Design review: a minibinder against a Bacteroidota histidine phosphatase family protein

A tryptophan marked one side of this site, next to a loop bearing two phenylalanines, with several arginines and histidines elsewhere on the surface. The target was a histidine phosphatase family protein from Bacteroidota, possibly a single domain of it, and the binder was a 64-residue minibinder. All structures and binding outcomes here were predicted by computer, not measured.

Target sequence: MNTPDKKFYYLRHHRTQAHEEERICGGGSDLPLNQSAVEDLKANAHLINEKLAEVKVIYTTPLLRARQTAELINGQAHKDIQILAQLAEWHLGSWERQPWSDLPHPFTFEGTPPDGESRQAFRERVNQAIDDLLERDEVFAIVGHGIFFHELSAHLLTQAQYIETAELISMSLHEGKWTFSRIPYKDKP

Starting binder sequence: MEKTLKEYVLKEYSAFLEEIKELEDGIELIGRNGNREEIKDDEEITDEMLKKVFNMQVAKSYFK

Predicted structure:
């Protein structure tokens, strides 16, 4: 493939206790990774870092689960890790730690969480954050969040994409068009 | 400035669906569970419509 005009990687942080409890964990929740997630990242850190060989800087968020993921995958590679508040997950206010089924609109995702960010404000923050990073003329990695990636992908791609915990994505711009790829790094199960 | 129904769904919900088909007067949403939901161009998208077709594992992980 030809050298892209822009390129970056995105890794969604690994699982927390919220994944076990099926409860909402947004920008207002600062849960750590669960123990199995820590062990999985340690076991695979070298594989992930091999995929990130061209990356010198990892941007992450102030949230513990993202910082832990970034530190664990960096391991002995000693890449620069920078914390950027604007990369934080959607601030979900009073929805934080509630069961997903208790949301007023659990499928359309409509509504503004009381004491949180409106969907529009969140979208604007996501779009501005990635546009600013893309001006930096470098290949970087983000260790970030799921809803953030969904909005970022809606901004850059024709069709929004999901990302699983601990999934590595590459994003590339060729002649004004963004594409994405899911990057496998694990050995076969 | 106005987005088509299909464009709106591609940006908002398609990550949780298997396929979106364009119809003469609307769209058909197809879930990985095999369920289908037709939405007319003049209809509002509701939770009940999406519940029928969403990939629940992916949808739940959206908020975790």
């Amino acid at each position: 493939m030809n050298t892209p005009d822009k390129k970056f990687y995105y890794l969604r942080h690994h699982r927390t206790q919220a994944h076990e409890e099926e409860r909402i964990c947004g920008g207002g929740s600062d849960l750590p990774l669960n123990q199995s997630a820590v062990e999985d990242l340690k076991a695979n850190a070298h594989l992930i870092n091999e995929k990130l060989a061209e990356v010198k800087v990892i941007y992450t968020t102030p949230l513990l689960r993202a910082r832990q993921t970034a530190e664990l995958i960096n391991g002995q590679a000693h890449k620069d890790i920078q914390i950027l508040a604007q990369l934080a997950e959607w601030h979900l206010g009073s929805w934080e730690r509630q069961p997903w089924s208790d949301l007023p609109h659990p499928f359309t995702f409509e509504g503004t969480p009381p004491d949180g960010e409106s969907r529009q404000a969140f979208r604007e923050r996501v779009n501005q954050a990635i546009d600013d990073l893309l001006e930096r003329d470098e290949v970087f990695a983000i260790v970030g969040h799921g809803i953030f990636f969904h909005e970022l992908s809606a901004h850059l791609l024709t069709q929004a994409q999901y990302i699983e915990t601990a999934e590595l994505i590459s994003m590339s711009l060729h002649e004004g068009k963004w594409t994405f790829s899911r990057i496998p790094y694990k050995d076969k199960p | 400035m106005e987005k088509t129904l299909k464009e709106y769904v591609l940006k908002e919900y398609s990550a949780f669906l298997e396929e979106i088909k364009e119809l003469e007067d609307g769209i058909e949403l197809i879930g990985r569970n095999g369920n289908r939901e037709e939405i007319k161009d003049d209809e509002e998208i509701t939770d009940e419509m999406l519940k029928k077709v969403f990939n629940m594992q992916v949808a739940k992980s959206y908020f975790k």

The binder's first helix lay against target A154 and Q159 to Y162, its second against the target loop from H105 to F109, and its third among target R12, W100 and I147. Every change was made to the binder, and each round was compared with the incumbent, the best design up to then.

Round 1 tried V58W in the third helix, where valine rested against target Y162. The predicted effect on binding was strongly detrimental. The model could not place the variant with confidence, so its contacts were unknown, but the large indole probably did not fit a space that suited valine.

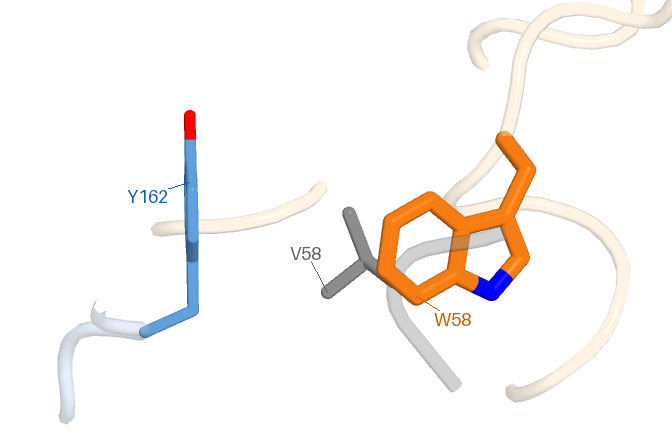
V58W beside target Y162, laid onto the earlier pose, with the old side chain gray, the new one orange and target residues blue. In every panel, a dashed line is a polar contact in that particular model; some don't hold up in repeat predictions, and the text doesn't count them.

Round 2 tried K11R/S61D. K11, in the first helix, leaned on target A154 and hydrogen bonded to the backbone of A154 and L157; S61, in the third, bonded through its own backbone to target R12. After the changes the binder was predicted to bind tighter, and it became the incumbent. R11 kept the A154 contacts, lost the L157 bond and came near the like charge of target R123, while D61 kept the backbone bond. Binder E12 and S14 gained hydrogen bonds to target H150 and A160, and binder Y13 met target F109. A better-seated first helix may explain the gain, though neither change was tested alone.

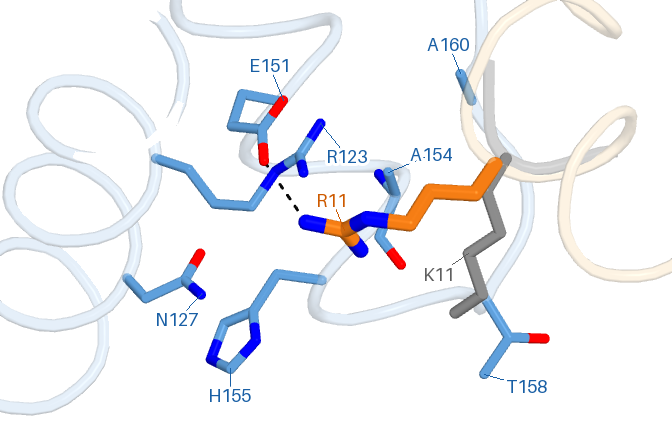
K11R among target R123, E151, A154, T158 and A160.

Round 3 tried A59P, at a third-helix alanine that only grazed target W100. The computed verdict was a large loss. No reliable pose emerged. Proline lacks the amide hydrogen that helical bonding needs, so it may have distorted this part of the binder.

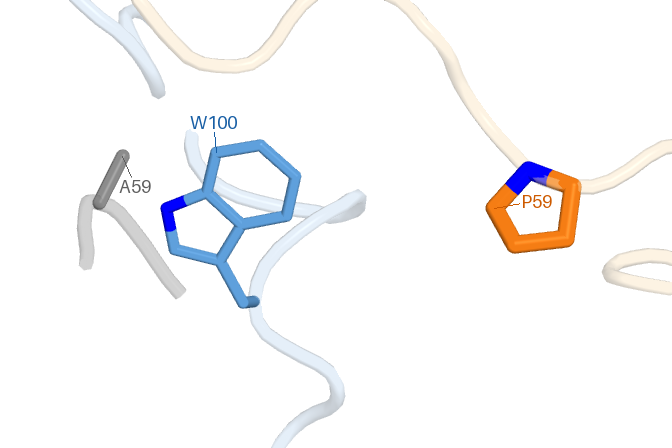
A59P near target W100, laid onto the earlier pose.

Round 4 tried F54S in a binder loop, where the ring lay against target F107 and F109. There was reason to expect much weaker binding. Serine only brushed target H105 and T108, the binder shifted, and its L10 and Y13 lost their hold on target Q159 and A160 and the T108 backbone, respectively. The cluster of phenylalanines probably fixed the binder's position, which a small polar side chain could not do.

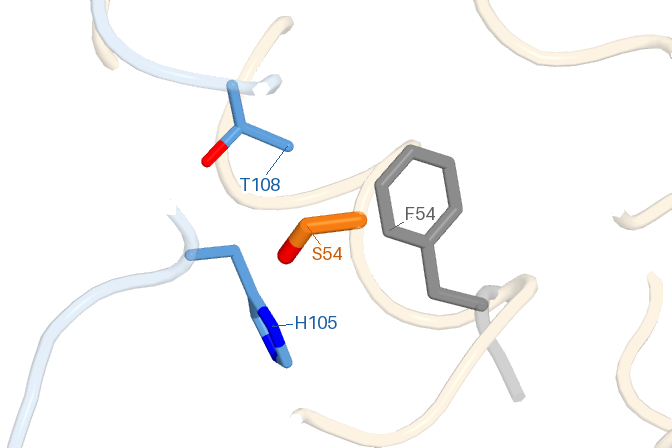
F54S with target H105 and T108, the old binder laid onto the new pose.

Round 5 tried F16W in the first helix, where phenylalanine touched target F109 and H150. Next to the incumbent, the variant was predicted to bind far worse. Tryptophan kept both partners and binder D47 gained a hydrogen bond to target T108, but binder Y13 came away from F109. The larger ring may have crowded its neighbours, although the contacts hardly explained so large a drop.

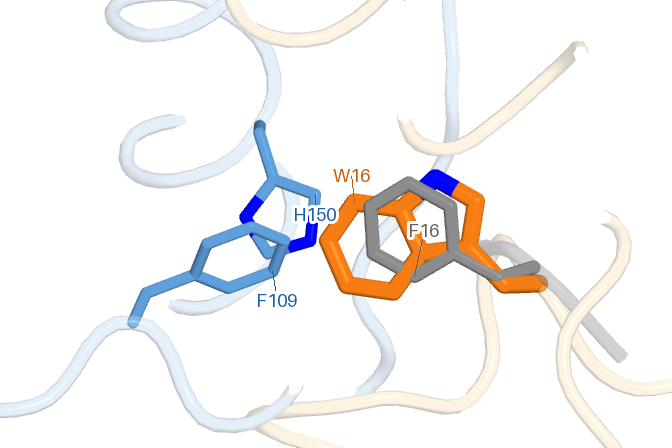
F16W with target F109 and H150.

Round 6 tried L50H in the second helix, where leucine sat against target F107 and T108. The modelled effect on binding was severely detrimental. The variant found no dependable placement. A flat, polar imidazole was presumably a poor substitute for leucine against the hydrophobic part of that loop.

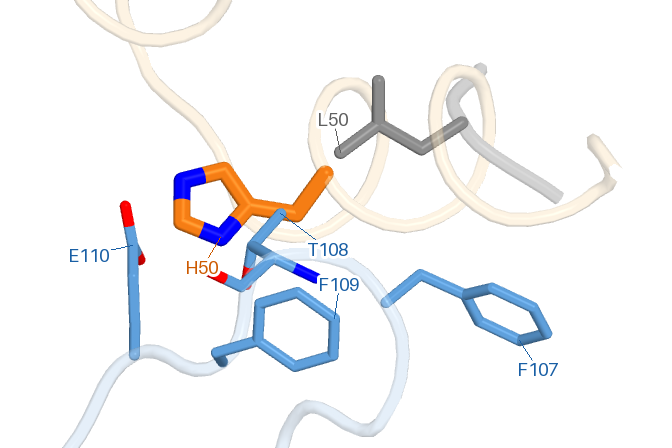
L50H beside target F107 to E110, laid onto the earlier pose.

Round 7 tried A59S, returning to the alanine at the edge of target W100. After this change the binder was expected to bind more loosely. Serine still only grazed W100. Binder D47 and K64 gained hydrogen bonds to target T108 and R12, but binder F63 lost target W90. Serine, like proline, favors a helix less than alanine does, which could account for both results here.

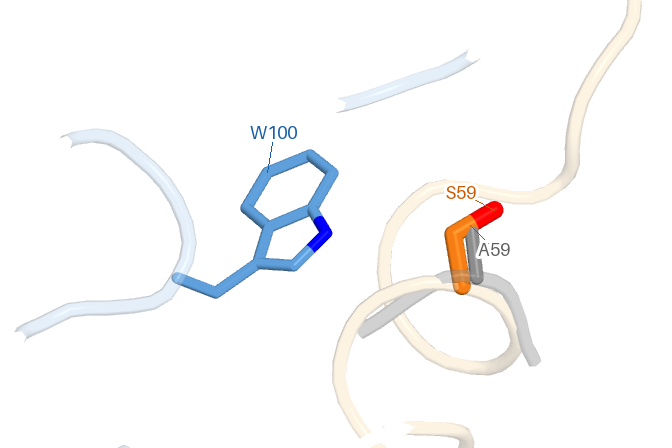
A59S near target W100.

Round 8 tried Y62M in the third helix. The tyrosine nestled against target F109, I147 and H150 and hydrogen bonded to target R119. The computed verdict was beneficial, and the variant became the incumbent, carrying K11R/S61D with it. Methionine kept the same packing partners without the R119 bond, and binder R11 gained contact with target T158. A flexible nonpolar chain probably fitted this recess better than a rigid ring, enough to outweigh the lost bond.

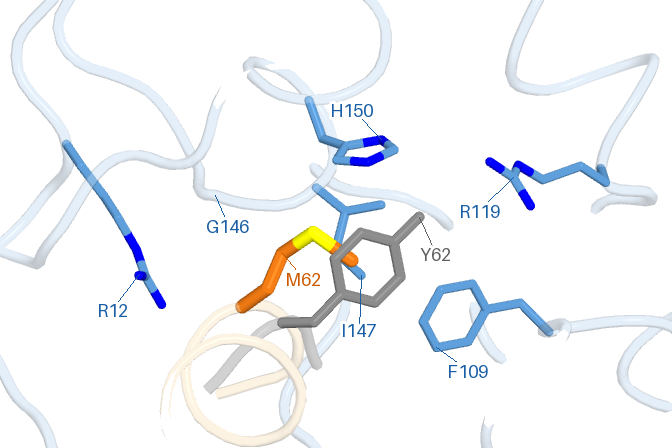
Y62M among target R12, F109, R119, G146, I147 and H150.

Round 9 tried I45E, at a loop isoleucine that made only glancing contact with target T108. The prediction pointed to much weaker binding. Glutamate had no lasting target contact, while binder R11 left target T158 for closer contact with A154 and A160, near R123. These shifts did little to explain the loss; isoleucine may have been supporting the binder's own fold.

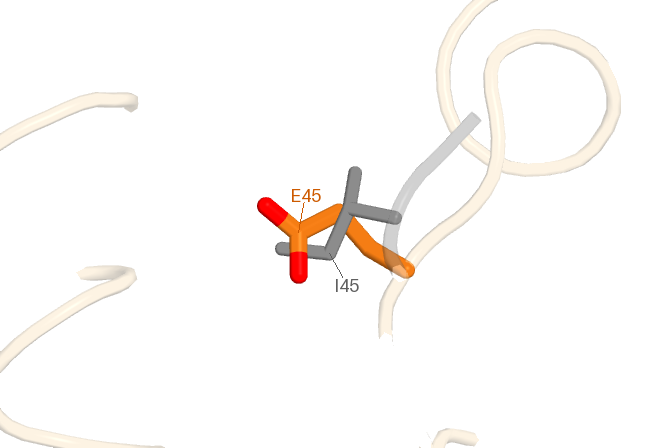
I45E, with no target residue close enough to be drawn.

Round 10 tried F16Y/K64H. F16 touched target F109 and H150, while the terminal K64 lay along target H19 and formed a salt bridge with target E22. Against the incumbent, the variant was modelled as binding far worse. Y16 hydrogen bonded to H150 and reached target Y162 but left F109. H64 added contact with target R23 but lacked the salt bridge, and binder L10 lost target Q159 and A160. Either change could have been responsible, and the new hydrogen bonds apparently did not compensate.

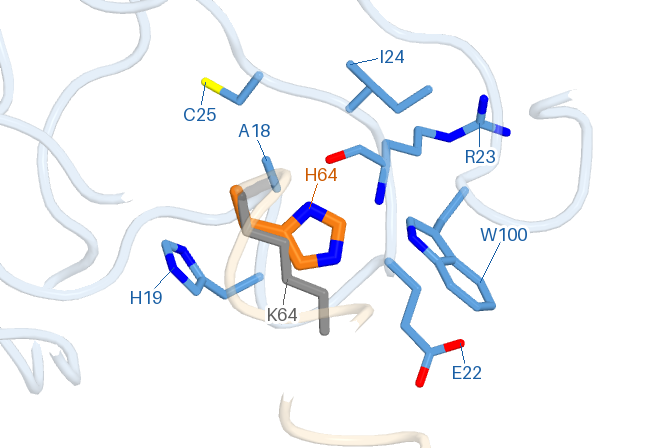
K64H among target H19, E22, R23 and I24.

Round 11 tried M56P/K64L. M56, in the third helix, spanned target W100 and F107, and K64 paired with target E22. The predicted effect on binding was detrimental. Proline kept only F107. Leucine touched target H19, E22 and R23 without a charge to offer, though binder K60 took up a salt bridge to E22, and binder D47 lost its hydrogen bond to target H105. Less cover for W100 and the missing terminal charge were both plausible causes.

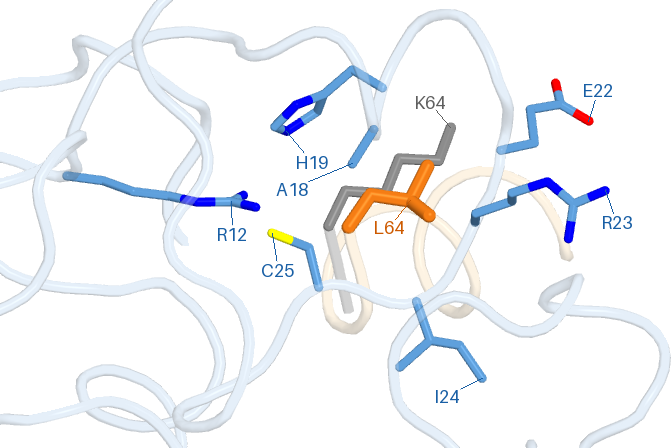
K64L among target R12, H19, E22 and R23.

Round 12 tried Q57E, at a third-helix glutamine with no persistent target contact. After the change the binder was expected to bind about as before, and the incumbent stayed. Glutamate made no lasting contact either, so the added charge probably had little to act on.

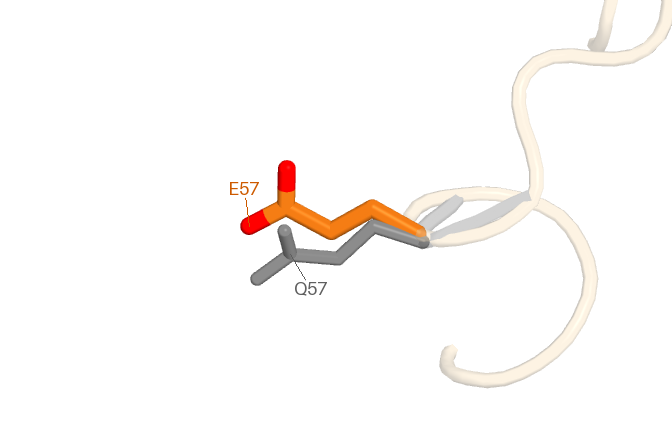
Q57E, with no target residue near enough to be drawn.

Round 13 tried L10T/S14M in the first helix. L10 rested on target Q159 and shared a backbone hydrogen bond with target A160, whose backbone also bonded to S14. The computed verdict was detrimental. Both new side chains touched Q159, but neither position kept its bond to A160, although binder R11 gained one. Methionine has no hydroxyl to stand in for serine's, and threonine suits a helix less well than leucine; either could have loosened this edge.

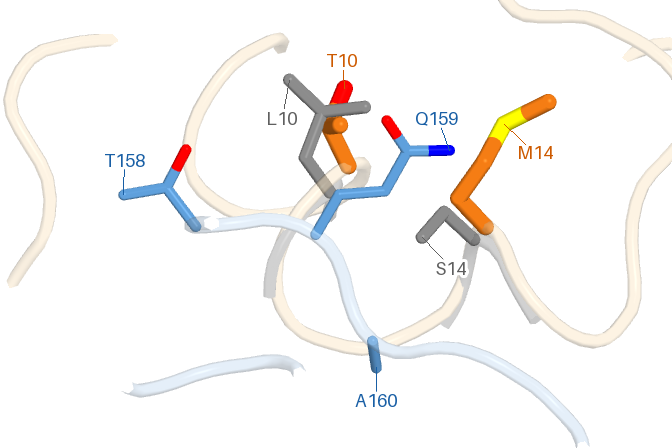
L10T/S14M beside target T158, Q159 and A160.

Round 14 tried F16H/F63H. F16 met target F109 and H150; F63, in the third helix, sat among target W90, W100, F109 and I147 and bonded backbone to backbone with target C25. There was reason to expect far weaker binding. H16 held no stable contact, while H63 stayed in the pocket but exchanged W90 for target I24. Binder Y13 and D47 lost hydrogen bonds to target T108 and H105, respectively. Both sites likely preferred a nonpolar ring, though their shares of the loss could not be separated.

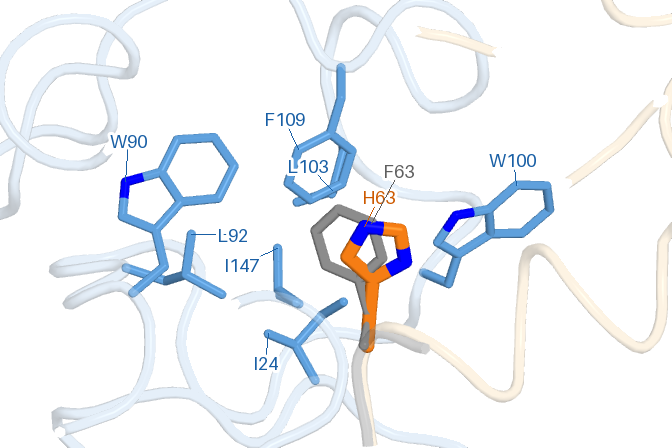
F63H among target I24, W90, L92, W100, L103, F109 and I147.

Round 15 tried F54M/V58K, replacing the ring against target F107 and F109 and the valine against target Y162. Next to the incumbent, the variant was predicted to bind much worse. Its position on the target was too uncertain to read contacts from. The result agreed with the earlier rounds at both positions, suggesting a need for a ring at 54, a compact nonpolar side chain at 58, or both.

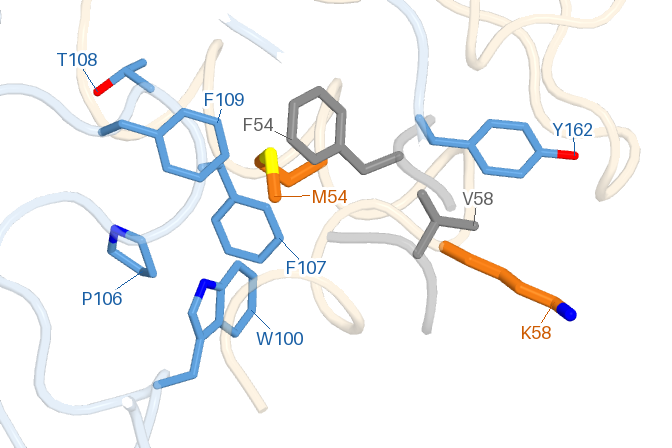
F54M/V58K near target W100, F107, F109 and Y162, laid onto the earlier pose.

Round 16 tried L10K, at the leucine against target Q159 and the A160 backbone. The modelled effect on binding was detrimental. Lysine preserved both contacts, while binder R11 gained a backbone bond to A160 and came near the like charge of target R123. The contacts gave no clear cause, though lysine, like threonine, is less hydrophobic than leucine.

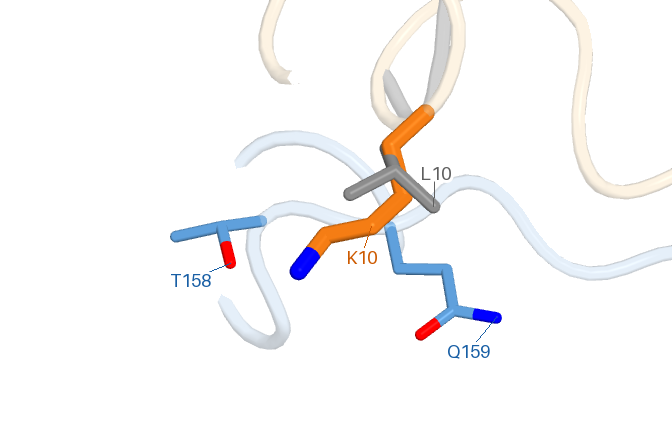
L10K beside target T158 and Q159.

Round 17 tried R11P/K60E. R11 bonded to the backbone of target A154 and touched target T158, and K60, in the third helix, lay on target W100. After these changes the binder was predicted to bind far more loosely. Proline only skimmed target A154 and A160. Glutamate hydrogen bonded to W100 but sat near the like charge of target E22, and binder E12, Y13 and D47 each lost hydrogen bonding to the target. A disturbed first helix and charge repulsion may both have contributed.

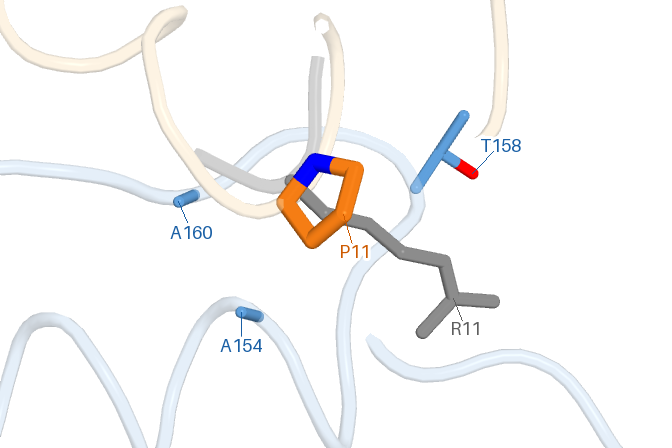
R11P beside target A154, T158 and A160.

The best design overall was the one from round 8, with K11R/S61D/Y62M. It was predicted to bind far better than the start, and its interface was modelled with confidence.

Final binder sequence: MEKTLKEYVLREYSAFLEEIKELEDGIELIGRNGNREEIKDDEEITDEMLKKVFNMQVAKDMFK

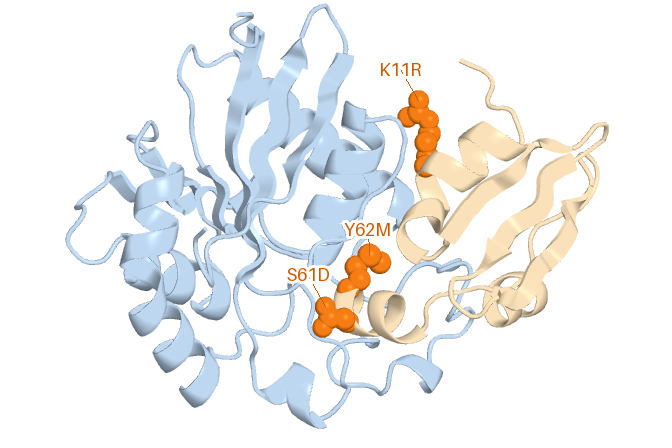
The whole final complex, with the target pale blue, the binder pale orange and the side chains that differ from the start as orange spheres.

The predictions favored a closely fitted nonpolar core around target W100, F107, F109 and I147. On the binder, that meant phenylalanine at 16 and 54, leucine at 50, methionine in preference to tyrosine at 62, and compact valine and alanine at 58 and 59. F63 and M56 also belonged to this core, but were changed only alongside other residues. Leucine was preferred at 10, and isoleucine at 45 despite its slight contact.

Around that core, the favored design had binder R11 and S14 bonding to the backbone of target A154 and A160, and binder K64 pairing with target E22; R11 and D61 were supported only as a pair. Binder E12 against target R119 and R123, and binder D47 against the loop at target H105, supplied further polar contacts but were never varied. Position 57 tolerated an acid. The predictions argued against tryptophan at 16 or 58, polar replacements in the core and proline in the helices, and, less certainly, against an acid facing target E22.